Student: The target is a bacterial lumazine-binding protein: MGAAAQAEDRPRSQQAAKPVYVQEYRAIVEVLNKYNEGCKQAKSSIMKPAFSEQATIFGVDANGKLAGGPIQGLFSAIDKPPFRPSPEARSAIVRIDIAGTAASARIDSNDVSGFSFTDFFNLLKVEGKWTVVSKIYHTHAAP

The starting binder is a nanobody: DVQLQASGGGSVQAGGSLRLSCVASQNVSIFLVMGWYRQVPGSQRERVALIIFGRTFYAGSVEGRFTISRDNAKNSIYLQMNNLKPEDSAVYYCRAVFDDDYWGQGTQVTVSS

Predicted structure:
Amino acid sequence: MGAAAQAEDRPRSQQAAKPVYVQEYRAIVEVLNKYNEGCKQAKSSIMKPAFSEQATIFGVDANGKLAGGPIQGLFSAIDKPPFRPSPEARSAIVRIDIAGTAASARIDSNDVSGFSFTDFFNLLKVEGKWTVVSKIYHTHAAP
Amino acid sequence: DVQLQASGGGSVQAGGSLRLSCVASQNVSIFLVMGWYRQVPGSQRERVALIIFGRTFYAGSVEGRFTISRDNAKNSIYLQMNNLKPEDSAVYYCRAVFDDDYWGQGTQVTVSS
């Protein structure tokens, strides 16, 4: 009979009952902090590793018109005026939702070169690495 | 590559109006940063009016007189300049950021007293 030789495999639902997202949450926070630090330093080289090269960025302007496209536009913009190093910048990772290899997140930011943003991110775990594949943003009005 | 063609400059009397146009070779909806700079000989280019991540900025010297806009259907970015003053005389350059930083060739604005 040998109960040890018949090690019981729990159903996957029971094996997933314990909090399994702790490692994934930490990994996603590290990825998102590359974005936050890139904004704070106004350096695309710092944030670029957080993004897929195929990622997109979109927002809506004051007239309700769609703006955006390839993520490279963010990288080109952040490296140049009016963006500048902003030691005053403050960011909060407001929410992270994880389902398997997919996640979404929200970051609120103040004082990034005089801007305030709310960013929504979609992330995928690609070849074991969490990567942003979509960013949409809202630019808040000046105080 | 993105090409920007600026036009609409000219000579006007003080108090007059001009509308500058910048036609892009790409849909202007892809630009996260776009707008207008100006340069007087011997000086650095200065910001005039920009749209930056959907937020509009104006230099203090032009606020209330100039209006930046875009028209996605015409692939164009505009600067409406009203109540022009002699100190607005400059070469005006459009700028757009997509995968790199792109500039138009400039258009001269001359405002006489």

How does it sit on the target?

Tutor: All structures and outcomes here come from comparing computed models, not from measurement. Numbering is sequential along each chain, not an antibody scheme.

In CDR2, binder Phe53 nestles among target Leu74, Ala77, Phe83, Phe117 and Tyr137. In CDR1, Leu32 rests against target Ile57, Gly73 and Tyr137. CDR3 meets target Ser76, Lys80 and Pro81, while framework Arg70 forms a salt bridge with target Asp61.

Student: What does Phe53Tyr do?

Tutor: It ranks far lower than the start. The model cannot place this variant reliably, so there are no new contacts to inspect. Tyrosine adds only a hydroxyl, which suggests that the largely hydrophobic pocket lacks room or a hydrogen-bond partner for it.

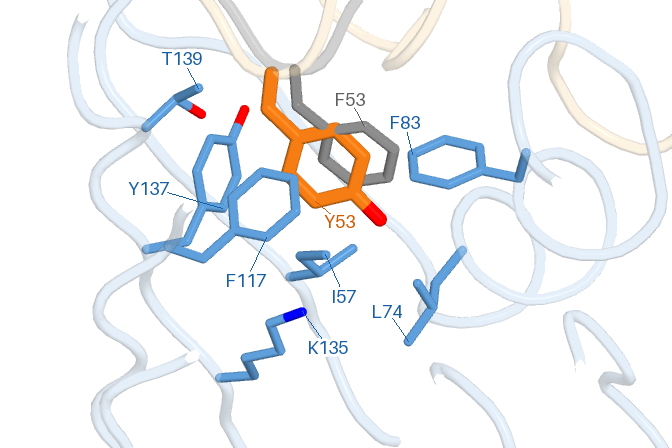
Phe53Tyr, with the old side chain gray, the new one orange and target residues blue, including Leu74, Phe83, Phe117 and Tyr137. Each close-up shows one of several predicted models, with close polar atoms joined by dashes; the text counts only contacts that most of the models share.

Student: And Phe98Gln, in CDR3?

Tutor: The prediction is essentially unchanged. Phenylalanine only grazes target Pro70, Gln72, Gly73 and Ser76. Glutamine gains a backbone hydrogen bond to Ser76 without evident benefit, so the edit is not kept.

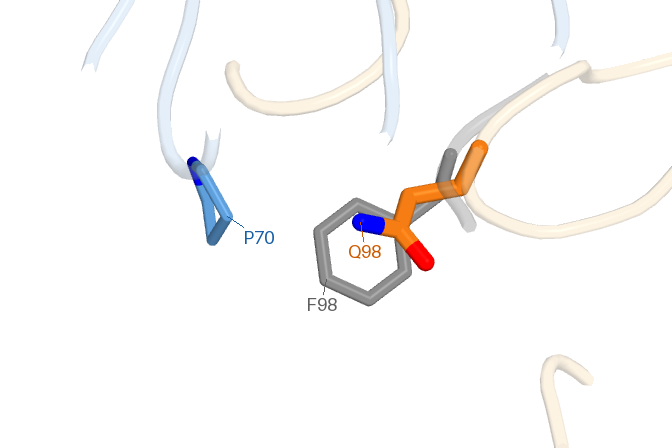
Phe98Gln beside target Pro70.

Student: How does Ser29Asn + Phe53Lys fare?

Tutor: It comes out far behind in the prediction, with no dependable binding arrangement. Putting a charge in Phe53's hydrophobic pocket is a plausible cause, though the two edits are not separated.

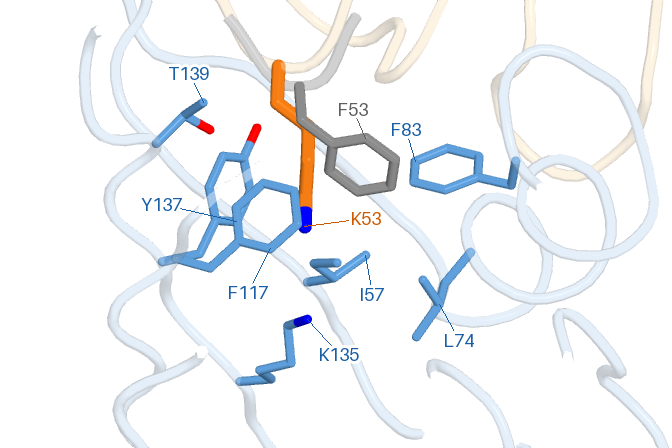
Phe53Lys among target Leu74, Phe83, Phe117 and Tyr137.

Student: What about Ser29Trp?

Tutor: It ranks about level with the start. Either residue at this CDR1 position makes the same backbone-to-backbone hydrogen bond with target Gly68, and the large ring adds no steady contact.

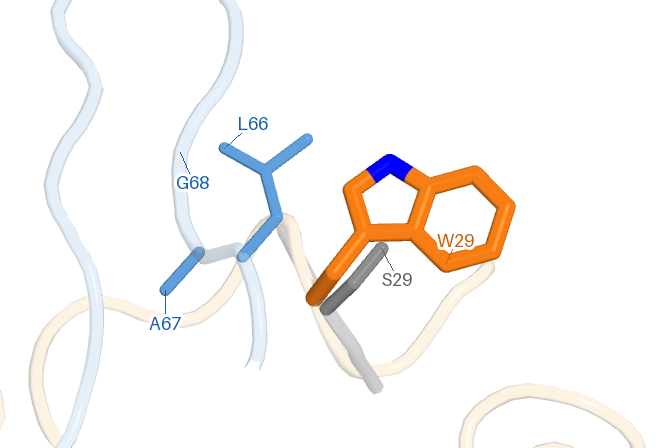
Ser29Trp near target Leu66, Ala67 and Gly68.

Student: And Asp99Gln?

Tutor: The modelled interface holds steady. This CDR3 residue bonds to target Ser76 through its backbone before and after, which may be why removing the charge matters little.

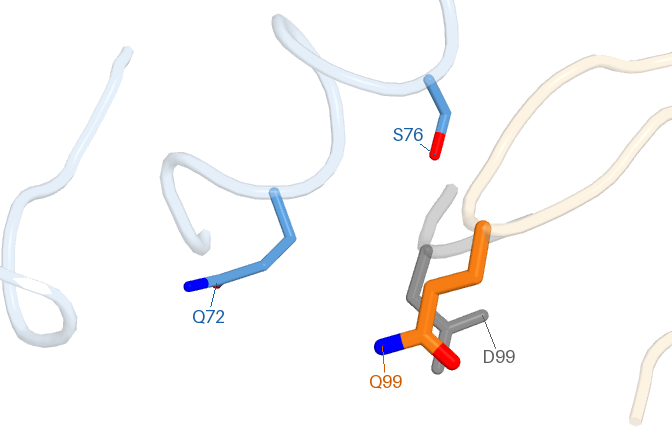
Asp99Gln near target Gln72 and Ser76.

Student: What happens with Leu32Arg?

Tutor: It is predicted to destabilize the complex severely, and no trustworthy placement emerges. Leucine covers target Ile57, Gly73 and Tyr137, a mostly nonpolar patch that probably cannot accommodate a long, charged side chain.

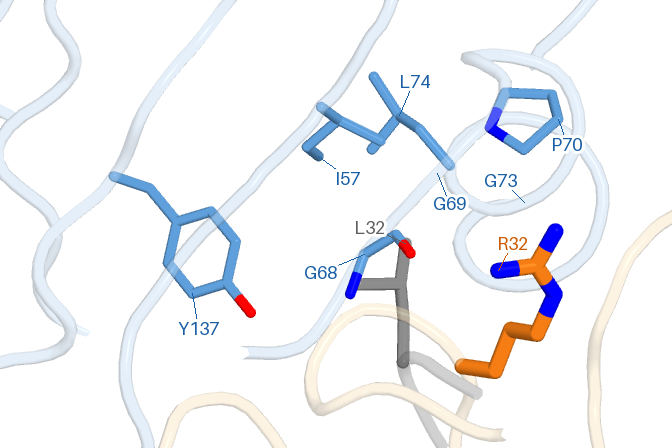
Leu32Arg laid onto the earlier design's pose, beside target Ile57, Gly73 and Tyr137.

Student: And Leu32Phe + Ile52Met?

Tutor: It roughly ties with the start, which remains the running best. Phe32 keeps target Ile57 and Gly73 but trades Tyr137 for Gly68 and Gly69. Met52, like isoleucine, touches target Pro82, Phe83 and Phe115. These hydrophobic replacements seem tolerated together, with gains and losses elsewhere perhaps cancelling.

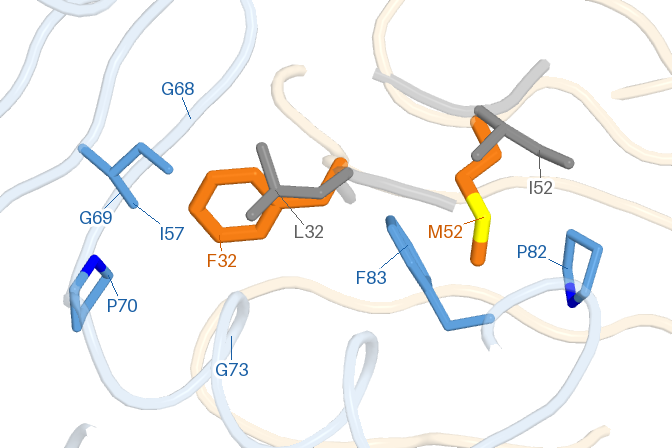
Leu32Phe + Ile52Met with target Ile57, Gly73, Pro82 and Phe83.

Student: What does Ser29Gln do?

Tutor: It is expected to enhance affinity, and becomes the running best. Glutamine keeps serine's backbone bond to target Gly68, adds another hydrogen bond to that residue's backbone, and lies against target Leu66 and Ala67. Its reach and polar tip apparently suit this strand edge, although binder Arg55 loses its bond to target Gly114.

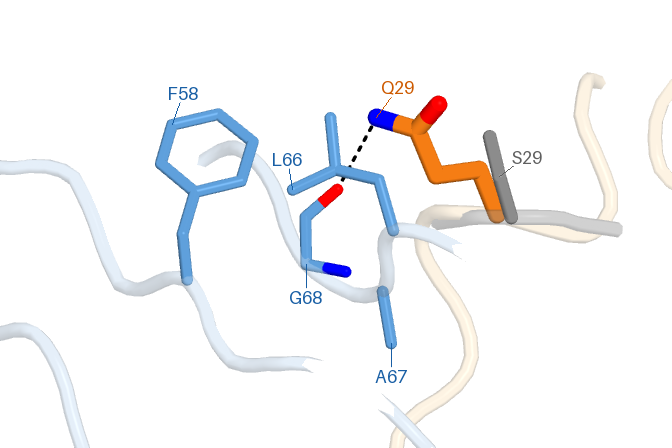
Ser29Gln beside target Leu66, Ala67 and Gly68.

Student: How about Arg95Thr?

Tutor: The ranking hardly moves, and arginine stays. In the running best, this CDR3 residue only brushes target Lys80 and Pro81, so threonine, with no lasting contact, probably has little to lose.

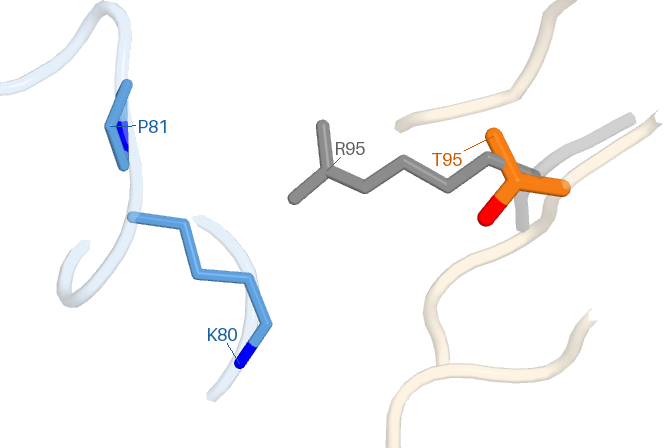
Arg95Thr near target Lys80 and Pro81.

Student: And Leu32Thr + Asp101Gln?

Tutor: The modelled interface deteriorates sharply. Thr32 hydrogen-bonds to the backbone of target Gly73 but gives up Ile57 and Tyr137, while binder position 101 touches target Lys80 either way. Lost hydrophobic packing is the likelier cause, but removing a negative charge beside that lysine may contribute.

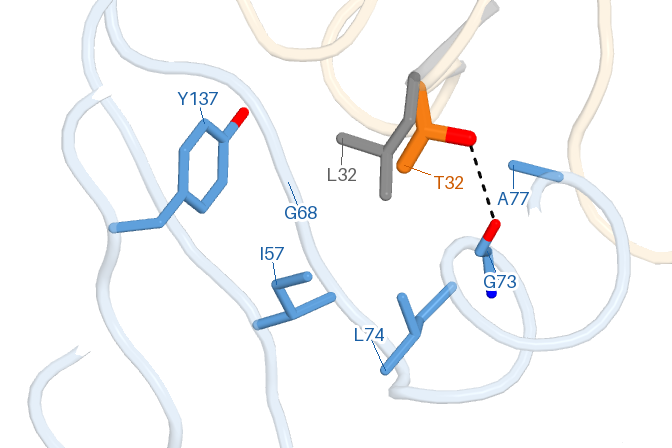
Leu32Thr with target Ile57, Gly73 and Tyr137.

Student: What comes of Ile52Ala + Asp100Asn?

Tutor: This variant comes out ahead in the prediction, and both edits join Gln29. Ala52 retains target Pro82 and Phe115 but loses Phe83, while binder position 100 only skims the target before and after. Elsewhere, binder Leu32 reaches target Ala67, binder Leu50 meets Pro82, and binder Arg55 regains its bond to target Gly114. A smaller residue may let CDR2 settle closer, but neither edit can take sole credit.

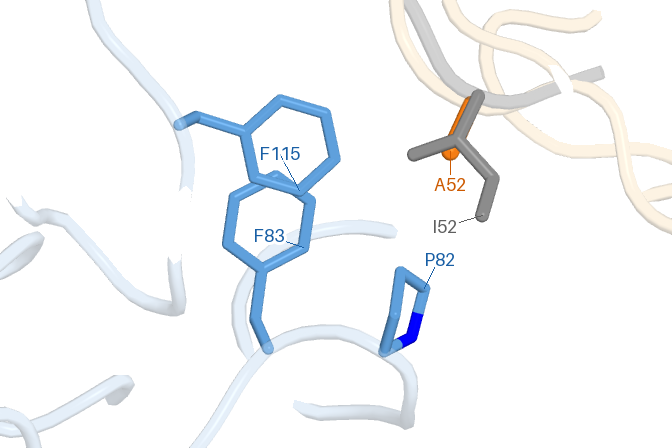
Ile52Ala beside target Pro82, Phe83 and Phe115.

Student: And Leu32Val + Leu50Thr?

Tutor: A large reduction in affinity is expected. The shorter Val32 scarcely reaches the patch that leucine covers, Thr50 lets go of target Pro82, and binder Gln29 loses contacts along target Leu66 to Gly68. Both edits remove nonpolar packing, so either could be responsible.

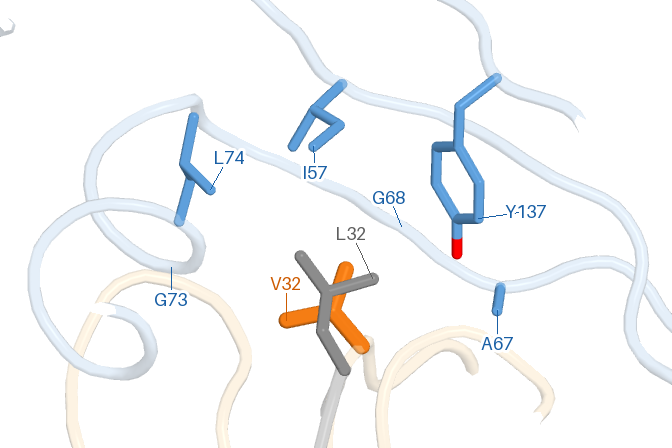
Leu32Val with target Ile57, Ala67, Gly73 and Tyr137.

Student: What about Gly54Tyr + Asn100Tyr?

Tutor: It ranks lower than the running best. Where glycine in CDR2 makes little contact, Tyr54 hydrogen-bonds to the target backbone from Gly59 to Asp61 and leans on target Tyr137 and Thr139. Tyr100 stays peripheral. However, binder Gln29 loses both bonds to target Gly68, so the added bulk may win contacts by displacing more useful ones.

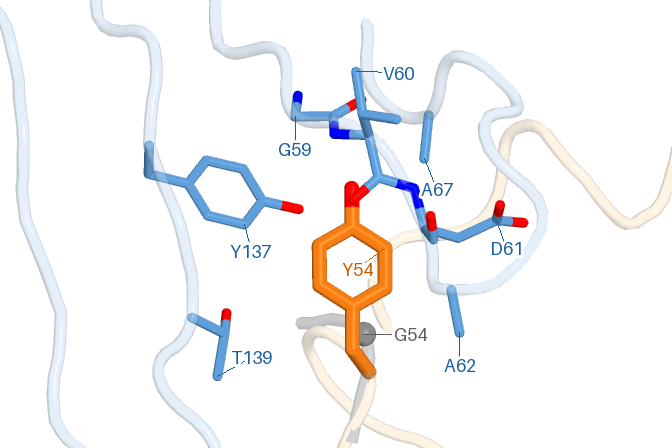
Gly54Tyr near target Gly59, Val60, Asp61, Tyr137 and Thr139.

Student: And Gln29Ile?

Tutor: That is predicted to destabilize the complex. Isoleucine keeps target Leu66 and the backbone-to-backbone bond with Gly68, but loses Ala67 and the second hydrogen bond. This suggests that glutamine's amide offers something a purely nonpolar side chain cannot.

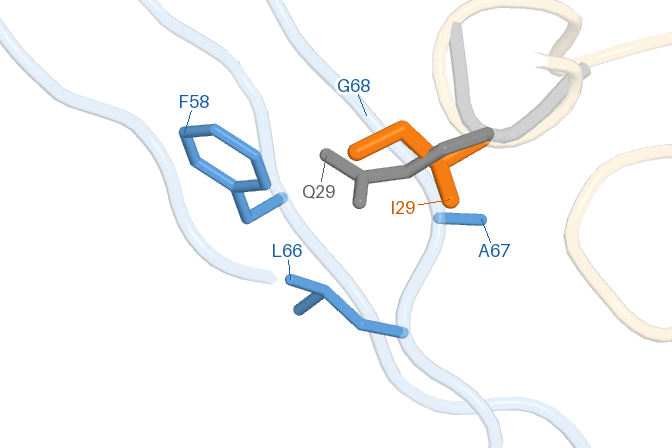
Gln29Ile beside target Leu66, Ala67 and Gly68.

Student: How does Gln29Val + Phe53His do?

Tutor: It falls behind in the prediction. Val29 has no stable contact with the target. His53 keeps target Phe83 and Phe117 and adds Phe115, but loses Leu74, Ala77 and Tyr137. The smaller, more polar ring probably fills the pocket less well, though losing glutamine could also explain the result.

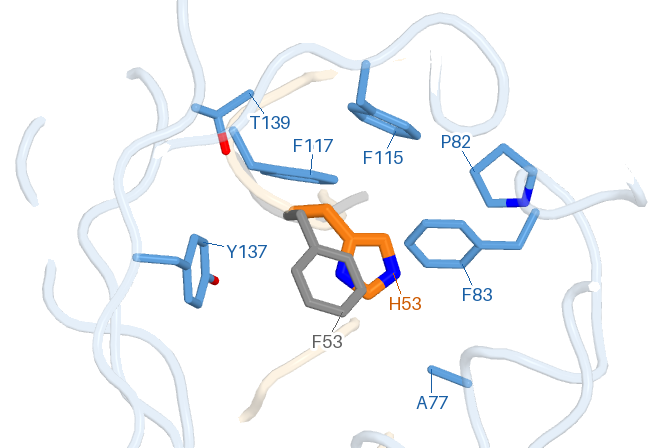
Phe53His among target Ala77, Phe83, Phe115, Phe117 and Tyr137.

Student: And Val33Ile + Phe57Leu?

Tutor: The modelled interface improves, and both edits are carried forward. In CDR1, valine hardly reaches the target, whereas Ile33, one carbon larger, presses against target Ala77, Pro82 and Phe83. In CDR2, position 57 shifts from target Phe115 to Pro82. Closer hydrophobic packing around that proline is a reasonable explanation, with each edit's share unknown.

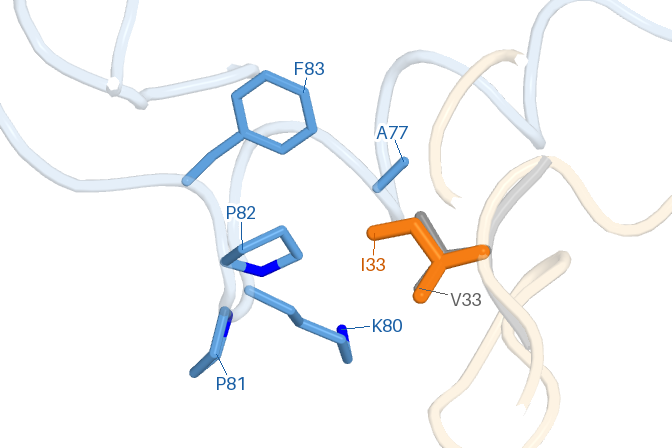
Val33Ile beside target Ala77, Pro82 and Phe83.

Student: What does Arg95Leu + Phe98Tyr do?

Tutor: It is expected to reduce affinity. In the running best, Arg95 hydrogen-bonds to the backbone of target Pro81, which leucine's side chain cannot do. Tyr98 exchanges a backbone bond with target Ser76 for one with Gly73, and binder Gln29 loses contacts along target Leu66 to Gly68. Either edit may account for the cost.

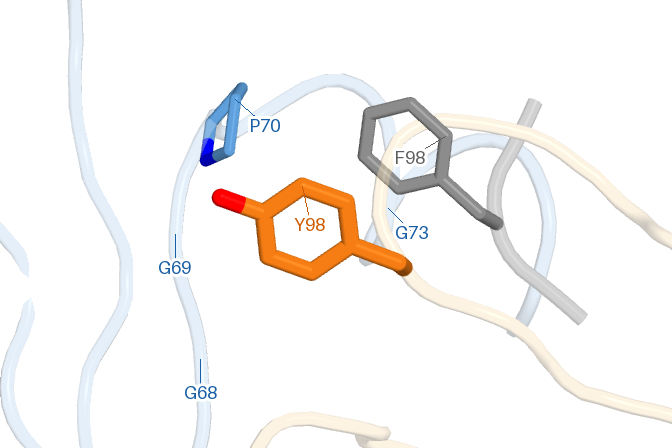
Phe98Tyr near target Gly68, Gly69, Pro70 and Gly73.

Student: Which design ranks highest overall?

Tutor: The one carrying Ser29Gln + Val33Ile + Ile52Ala + Phe57Leu + Asp100Asn. It ranks far higher than the start, with a confidently predicted interface. Its sequence is: DVQLQASGGGSVQAGGSLRLSCVASQNVQIFLIMGWYRQVPGSQRERVALIAFGRTLYAGSVEGRFTISRDNAKNSIYLQMNNLKPEDSAVYYCRAVFDNDYWGQGTQVTVSS

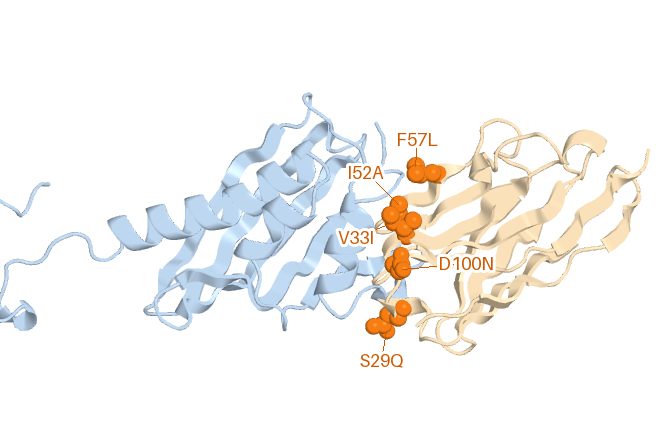
The whole final complex, with the target pale blue, the binder pale orange and side chains that differ from the start as orange spheres.

Student: So what does this target want from a binder?

Tutor: The predictions favor a closely fitted hydrophobic center. That means phenylalanine at binder position 53, in the pocket lined by target Leu74, Phe83, Phe117 and Tyr137, and a sizeable nonpolar residue such as leucine at 32, over target Ile57 and Gly73. Around target Pro82 they favor the binder's aliphatic Ile33, Leu50, Ala52 and Leu57, although that evidence comes from paired edits.

At the rim, they favor polar groups that reach the target's backbone, most clearly binder Gln29 at target Gly68. Binder Arg55, Arg70 and Arg95 also make such bonds, though none is shown to be essential. Binder position 99 bonds through its own backbone and appears more forgiving.

They disfavor a hydroxyl or charge at binder position 53, a charge at 32 and probably smaller residues there too. Added bulk that comes at the expense of Gln29's contacts also looks unfavorable, even when it makes new contacts of its own.